Editing a nanobody against an Arc-like DNA binding domain protein

The target is an Arc-like DNA binding domain-containing protein from Chloroflexota: MALQTVTLRLPDLIYRQIERSARRMRRSVEDELVVVVSSALPTLEDLPADIVDDLAQLAYLTDAELWQAARSALSRRDSERMQALLLKRQCEELSTAEEREAKRLAYRSDRTMLVRAQAAVLLKDRGHDISSLRPTLAAA

The starting binder is a nanobody: EVQLVESGGGLVQTGDSLRLSCAASGSLFGINDMAWFRQAPGKQRELVARVDDDGITDYADFAKVRFTISRDTAKQTVYLQMSSLRPEDTAVYYCAVDRFNYDYWGQGTQVTVSS

A model of the two together, with the target as the first chain:
């Protein structure tokens, strides 16, 4: 069975994100990829080495480890802090330090999301039923 | 699997310093938080300090002044520098790591501070 990495030079996680966005935007995956990459915020264009390393290393995990990764999330502490900052911003201005904290937490959230999504894709490629992991975009 | 090896505990006197270390081995990918907990006889295990993979630290109130957590991310080794030790710091100190939101614990190392 051929892996999808051969047809695209992107990890499967990024491919699935683009696929969902392309459907929402009513254009091809290829066109959406170009749009997202070209107009993406610095996080996509400037993927840090640690995120690149994370995505590359997922392929070497056992199925059990991939299930752990696919179910991982931002820590409860970071998630609650990020939610608190976002709610505060709706009512007040954040301090400069709070804005930096919110950006750091958003980065950590994005990193976790990418790891989680790629782990799910790898599990699917290995023949697992991943329906328990992805309820929203596959609802159609 | 992550395996944790703790060292540095022992018997010391009030006012002494100790440095605990804990090395993670095995599968290191996915380790996020590394932490020290302690459990004194008859008490519940309590957080001493934690450090995430960005180097952000969090300390229990009793540890903020006297203890310093640090981490060598390349080796996934975490250290606890304890200064000005008091008899109430006597406890078993446990290393803990969070990997993909699953907690892994070391066997603990005894720290005993005599008067």
């Amino acid at each position: 069975m051929a892996l999808q990495t051969v047809t695209l030079r992107l990890p499967d996680l990024i491919y699935r994100q683009i696929e969902r966005s392309a459907r929402r935007m009513r254009r091809s995956v290829e066109d959406e990829l170009v749009v997202v990459v070209s107009s993406a915020l610095p996080t996509l264009e400037d993927l840090p080495a640690d995120i690149v390393d994370d995505l590359a290393q997922l392929a070497y995990l056992t199925d059990a480890e991939l299930w752990q990764a696919a179910r991982s999330a931002l820590s409860r502490r970071d998630s609650e802090r990020m939610q608190a900052l976002l709610l505060k911003r709706q009512c007040e201005e954040l301090s400069t330090a709070e804005e930096r904290e919110a950006k750091r937490l958003a980065y950590r959230s994005d990193r976790t999301m990418l790891v989680r999504a790629q782990a799910a894709v790898l599990l699917k490629d290995r023949g697992h039923d991943i329906s328990s992991l992805r309820p929203t975009l596959a609802a159609a | 699997e992550v395996q944790l090896v703790e060292s540095g505990g022992g018997l010391v006197q009030t006012g002494d310093s100790l440095r605990l270390s804990c090395a993670a081995s095995g599968s290191l990918f996915g380790i996020n938080d590394m932490a020290w907990f302690r459990q004194a006889p008859g008490k519940q295990r309590e957080l001493v300090a934690r450090v995430d993979d960005d180097g952000i630290t969090d300390y229990a109130d009793f540890a903020k002044v006297r203890f310093t957590i640090s981490r060598d991310t390349a080796k996934q080794t975490v250290y606890l520098q304890m200064s000005s030790l008091r008899p109430e710091d006597t406890a078993v100190y446990y290393c803990a790591v969070d990997r993909f939101n699953y907690d892994y614990w070391g066997q603990g190392t005894q720290v005993t501070v005599s008067s």

Residues are numbered sequentially along each chain, not by an antibody scheme. Every structure here, and every verdict on binding, comes from computation rather than measurement.

The nanobody sets its binding loops against a largely helical surface. In CDR1, Ser27 hydrogen-bonds to target Glu65 and Asn32 to target Arg108, while Phe29 rests on target Asp54, Gln57, Leu58 and Leu61. In CDR2, Asp52 and Asp54 form salt bridges with target Arg104 and Arg108, Asp53 pairs with target Arg108 and Arg111, and Ile56 lies against target Arg104. Binder Arg50 and Asp52 sit near like charges, target Arg77 and Asp78 respectively. In CDR3, Arg99 pairs with target Glu65, Phe100 nestles against target Leu61, Gln68, Ala69 and Ser72, Asn101 hydrogen-bonds to the backbone of target Ala73, and Tyr102 leans on target Gln68.

This is the first working design. Each set of edits is made to the current working design and compared with it.

1. Problem: Is changing aspartate 52 to tryptophan and aspartate 54 to glutamate predicted to weaken or strengthen association with the target? Solution: Weaken it greatly. Both binder aspartates pair with target Arg104 and Arg108, and the variant has no reliable docking position. Tryptophan trades charge for bulk, while glutamate keeps the charge but reaches farther. Either could upset the pairing, and both are dropped.

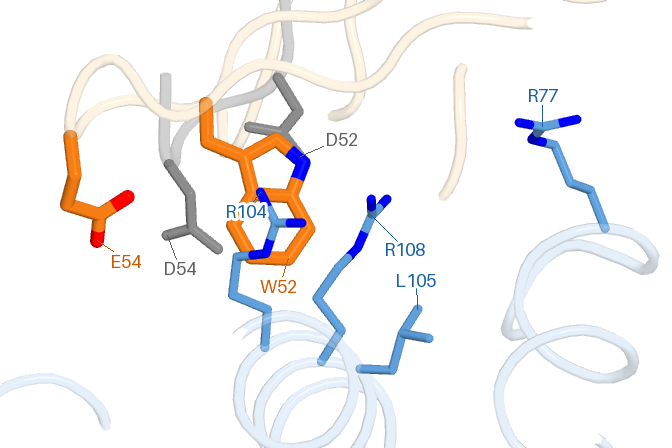
Aspartate 52 to tryptophan and aspartate 54 to glutamate near target Arg104 and Arg108, with old side chains gray, new ones orange and target residues blue. The close-ups each come from a single predicted structure, whose polar contacts are dashed; the text counts only contacts that most of the models share.

2. Problem: Say we change aspartate 53 to serine, isoleucine 56 to glycine and arginine 99 to tryptophan. Predicted gain, loss, or no real change in binding? Solution: A large loss. The edits remove the charges that pair with target Arg108, Arg111 and Glu65, along with the side chain covering target Arg104. No convincing complex emerges, so the blame cannot be divided, and none is kept.

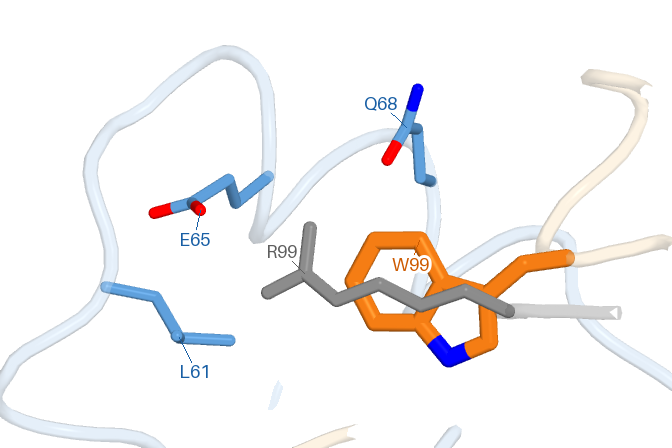
Arginine 99 to tryptophan, laid onto the earlier design's pose, with target Leu61, Glu65 and Gln68.

3. Problem: What do phenylalanine 29 to serine, glycine 30 to phenylalanine and aspartate 33 to glutamate do to predicted binding? Solution: They strengthen it. Binder Phe30 takes over the patch of target Asp54, Gln57, Leu58 and Leu61, leaving Ser29 to graze its edge, and Glu33 just reaches target Arg77. Binder Asp52 no longer sits close to target Asp78, though Asn32 loses its hydrogen bond and Arg99 some packing. The ring may sit more comfortably from position 30, but no edit earns the credit alone. All three enter the working design.

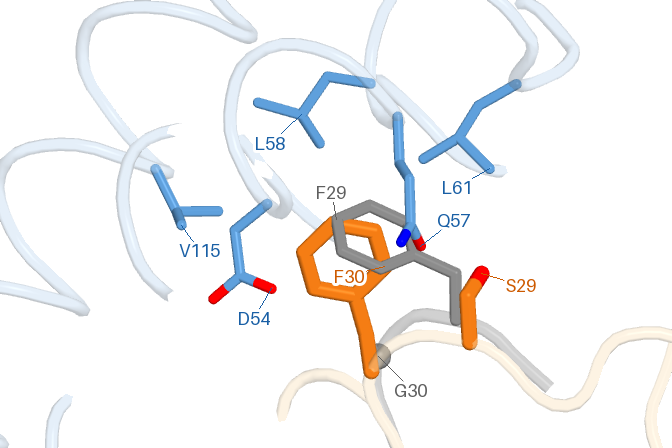
Phenylalanine 29 to serine and glycine 30 to phenylalanine, with target Asp54, Gln57, Leu58 and Leu61.

4. Problem: Is phenylalanine 100 to tyrosine expected to cost us anything in binding? Solution: Yes, a great deal. Binder Phe100 fits against target Leu61, Gln68, Ala69 and Ser72, yet with one added hydroxyl the binder cannot be placed with confidence. The site probably lacks the room or the hydrogen-bond partner that this group needs. Phe100 stays.

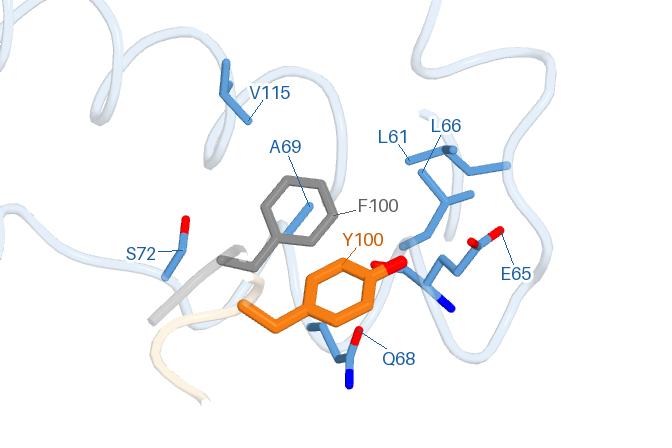
Phenylalanine 100 to tyrosine, laid onto the earlier design's pose, with target Leu61, Gln68, Ala69 and Ser72.

5. Problem: Do arginine 50 to tryptophan and arginine 99 to glycine weaken or strengthen the modelled association? Solution: They weaken it sharply, and the docking becomes uncertain. Replacing binder Arg50 removes a like charge lying against target Arg77, but introduces a bulky ring. Glycine forfeits the salt bridge to target Glu65. Either could outweigh any relief from repulsion, and both arginines remain.

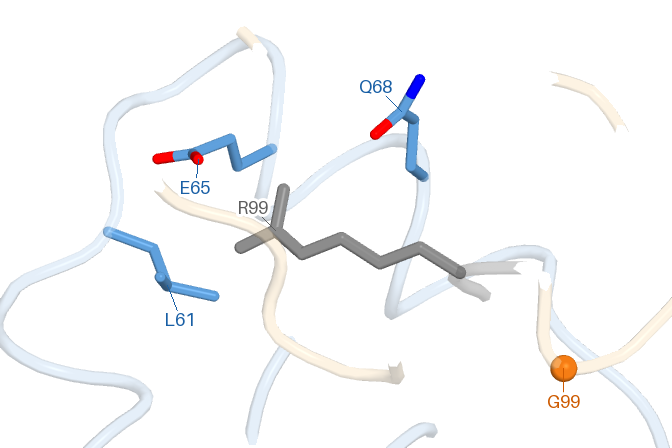
Arginine 99 to glycine, laid onto the earlier design's pose, with target Leu61, Glu65 and Gln68.

6. Problem: Say we change serine 29 to aspartate. Is a gain, a loss or no real change in binding expected? Solution: A large loss. Serine brushes target Gln57 and Leu61, whereas aspartate makes no lasting contact. Binder Ser27, Asn101 and Tyr102 lose their holds, despite new hydrogen bonds from Glu1 to target Glu65 and Asn32 to target Arg111. A negative charge beside a partly hydrophobic, partly acidic surface may shift the whole binder. Ser29 stays.

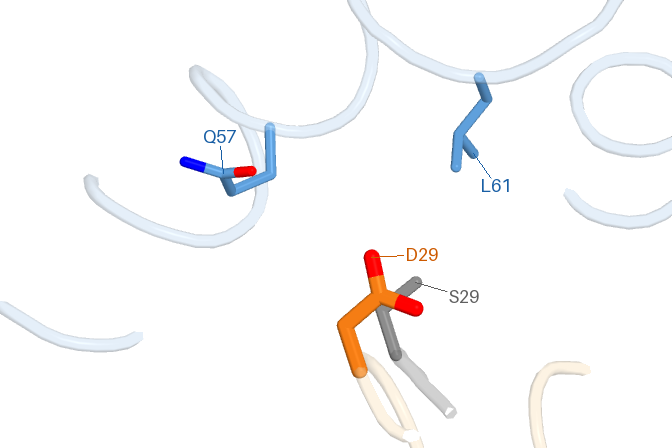
Serine 29 to aspartate, with target Gln57 and Leu61.

7. Problem: What do aspartate 58 to tyrosine and tyrosine 102 to glutamine do to computed binding? Solution: They strengthen it. Binder position 58 gives up a faint contact with target Arg77, Gln102 lies on target Gln68 as tyrosine did, and Asn101 now also rests against target Ser72. The slimmer glutamine may let CDR3 settle closer, although the edits are not tested separately. Both are carried forward.

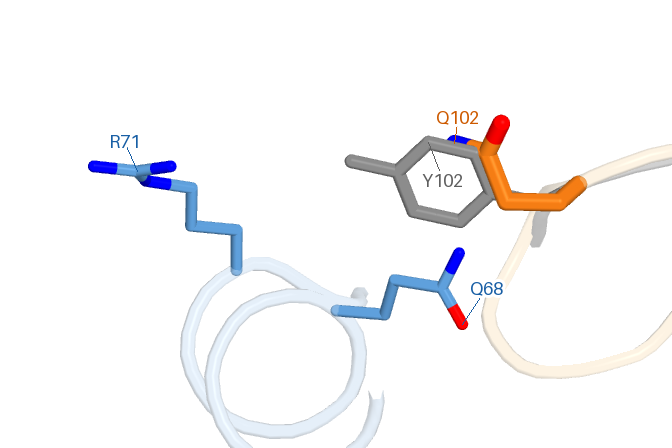
Tyrosine 102 to glutamine, with target Gln68 and Arg71.

8. Problem: Do glutamate 33 to tryptophan and aspartate 52 to tyrosine cost us any predicted binding? Solution: Yes, heavily. In the working design, Glu33 now forms a salt bridge with target Arg77, and Asp52 with target Arg104. Neutral rings can make neither, which may be why no dependable complex is found. The acids are retained.

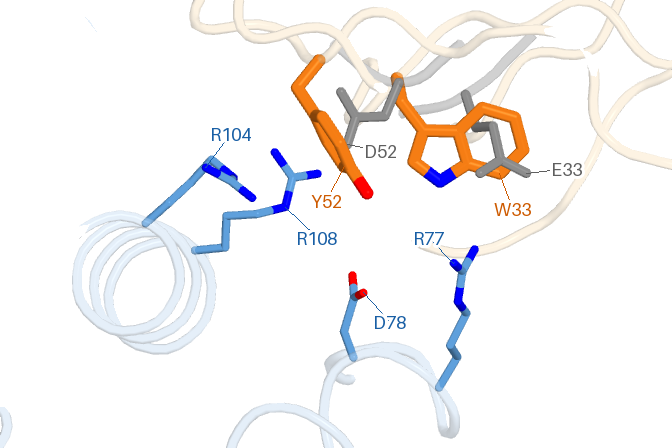
Glutamate 33 to tryptophan and aspartate 52 to tyrosine, with target Arg77, Asp78, Arg104 and Arg108.

9. Problem: Is leucine 28 to isoleucine predicted to weaken or strengthen the association? Solution: Strengthen it. Neither side chain is in steady contact with the target, so the contacts do not explain the gain. Isoleucine branches nearer the backbone and might help shape CDR1. It joins the working design.

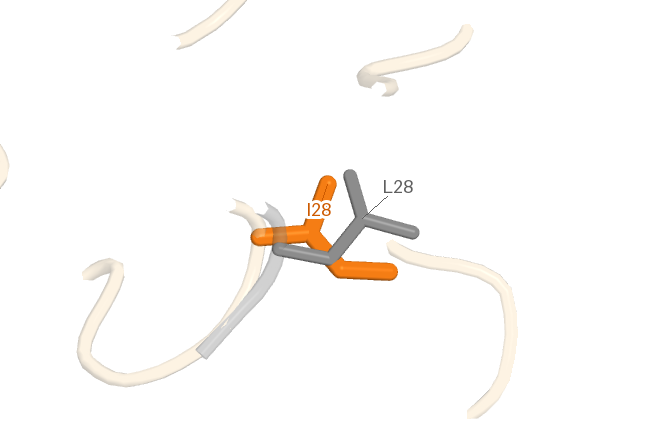
Leucine 28 to isoleucine, with no target residue near enough to draw.

10. Problem: Say we change serine 29 to threonine and phenylalanine 30 to tyrosine. Gain, loss, or no real change in modelled binding? Solution: A large loss, with no trustworthy placement of the binder. Threonine adds a methyl at the edge of the patch around target Leu58 and Leu61, and tyrosine brings a hydroxyl to the ring covering it. Crowding or a buried polar group could be responsible. Neither edit is kept.

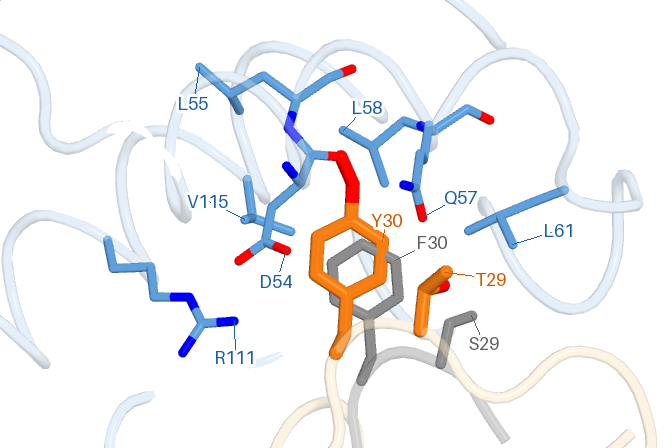
Serine 29 to threonine and phenylalanine 30 to tyrosine, with target Asp54, Gln57, Leu58 and Leu61.

11. Problem: What does serine 29 to glycine do to predicted binding? Solution: It weakens it. Glycine still skims target Gln57 but no longer reaches Leu61, and binder Asp54 stops resting against target Arg104. Serine's small, neutral side chain may help position the loop, which glycine would leave more flexible. Ser29 remains.

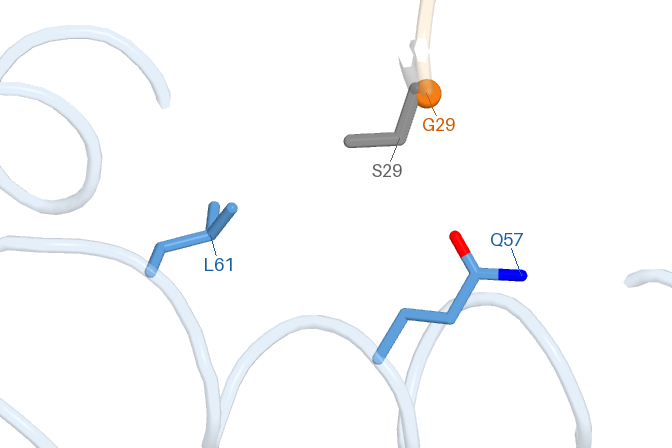
Serine 29 to glycine, with target Gln57 and Leu61.

12. Problem: Is phenylalanine 30 to isoleucine expected to cost us any binding? Solution: Yes, a lot. Isoleucine keeps contact with target Asp54 and Leu58 but misses Gln57 and Leu61. The binder also loses the Asn32 hydrogen bond to target Arg108, which had returned in the working design, and the packing of its own Asp54 on target Arg104. Hydrophobicity alone seems insufficient without the reach of a flat ring. Phe30 stays.

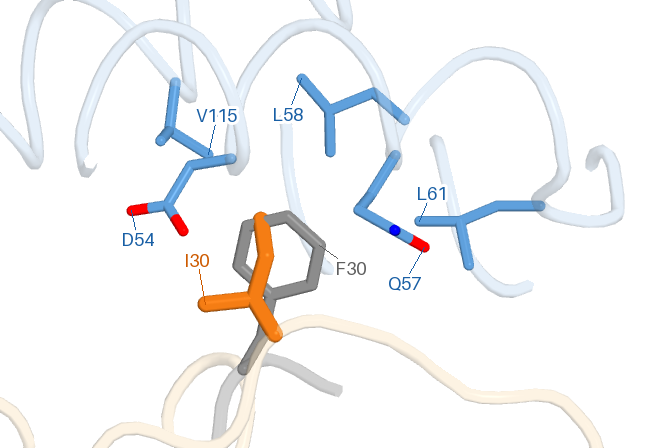
Phenylalanine 30 to isoleucine, with target Asp54, Gln57, Leu58 and Leu61.

13. Problem: Do aspartate 53 to glutamine and arginine 99 to threonine weaken or strengthen the computed association? Solution: They weaken it severely, leaving the binder's position unresolved. Both replacements are polar but neutral, so the salt bridges to target Arg108 and Glu65 cannot form. Polarity apparently does not substitute for charge at one or both sites. The edits are discarded.

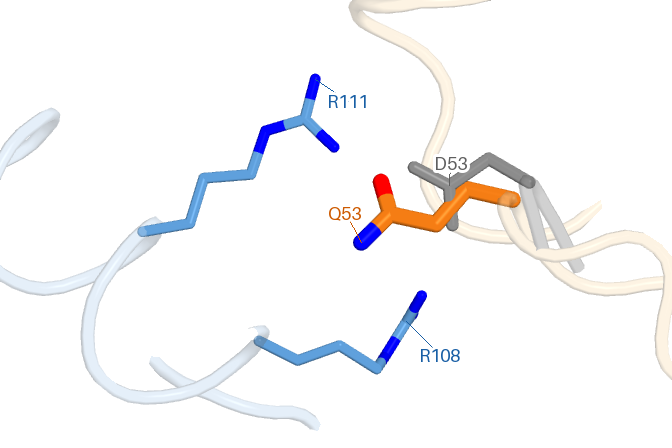
Aspartate 53 to glutamine, laid onto the earlier design's pose, with target Arg108 and Arg111.

14. Problem: Say we change phenylalanine 30 to tyrosine and aspartate 52 to serine. Predicted gain, loss, or no real change in binding? Solution: A large loss, and no credible complex. Tyrosine again brings a hydroxyl to the patch around target Leu58, while serine gives up the salt bridge to target Arg104. Each position has fared poorly in other combinations, so either may be responsible. The working design is unchanged.

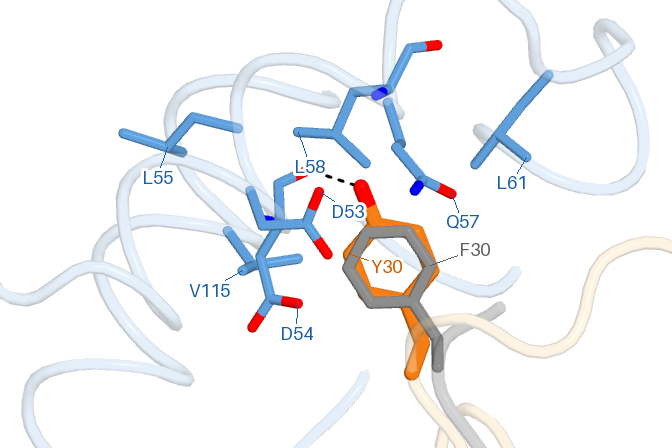
Phenylalanine 30 to tyrosine, with target Asp54, Gln57, Leu58 and Leu61.

15. Problem: What do serine 29 to alanine, tyrosine 58 to aspartate and glutamine 102 to threonine do to modelled binding? Solution: They weaken it. Binder Ala29 loses the light touch on target Leu61, the shorter Thr102 only grazes target Gln68, and position 58 makes no steady contact either way. Thinner packing is a plausible cause, though the effects cannot be separated. None is adopted.

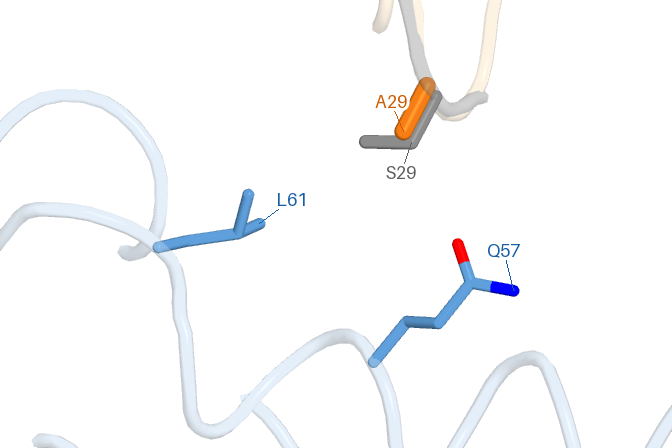
Serine 29 to alanine, with target Gln57 and Leu61.

The best overall is design 9, which has a confidently modelled interface and is predicted to bind far better than the start. It carries Ile28, Ser29, Phe30, Glu33, Tyr58 and Gln102: EVQLVESGGGLVQTGDSLRLSCAASGSISFINEMAWFRQAPGKQRELVARVDDDGITYYADFAKVRFTISRDTAKQTVYLQMSSLRPEDTAVYYCAVDRFNQDYWGQGTQVTVSS

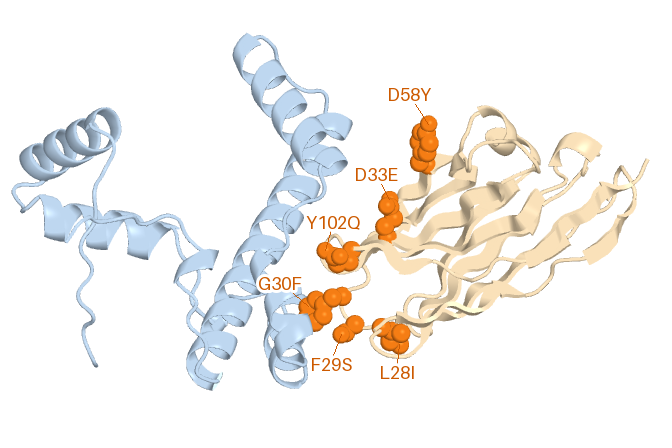
The final complex, with the target pale blue, the binder pale orange and side chains that differ from the start as orange spheres.

For this target, the predictions favor phenylalanines at binder position 30, spanning target Asp54, Gln57, Leu58 and Leu61, and at position 100, against target Leu61, Gln68, Ala69 and Ser72. Around these rings they favor complementary charges: Glu33 facing target Arg77, aspartates 52 to 54 facing target Arg104 and Arg108, and Arg99 facing target Glu65. The evidence for these charges comes from combined edits, so their individual worth is uncertain. Binder Ser27, Asn32 and Asn101 supply hydrogen bonds, Ile56 and Gln102 add packing, small neutral serine suits position 29, and isoleucine helps at 28 without steady target contact.

The predictions argue against tyrosine at binder position 100, isoleucine at 30, and aspartate or glycine at 29. With less certainty, they also disfavor tyrosine at 30 and replacing the salt-bridging residues with neutral ones, whether small or bulky.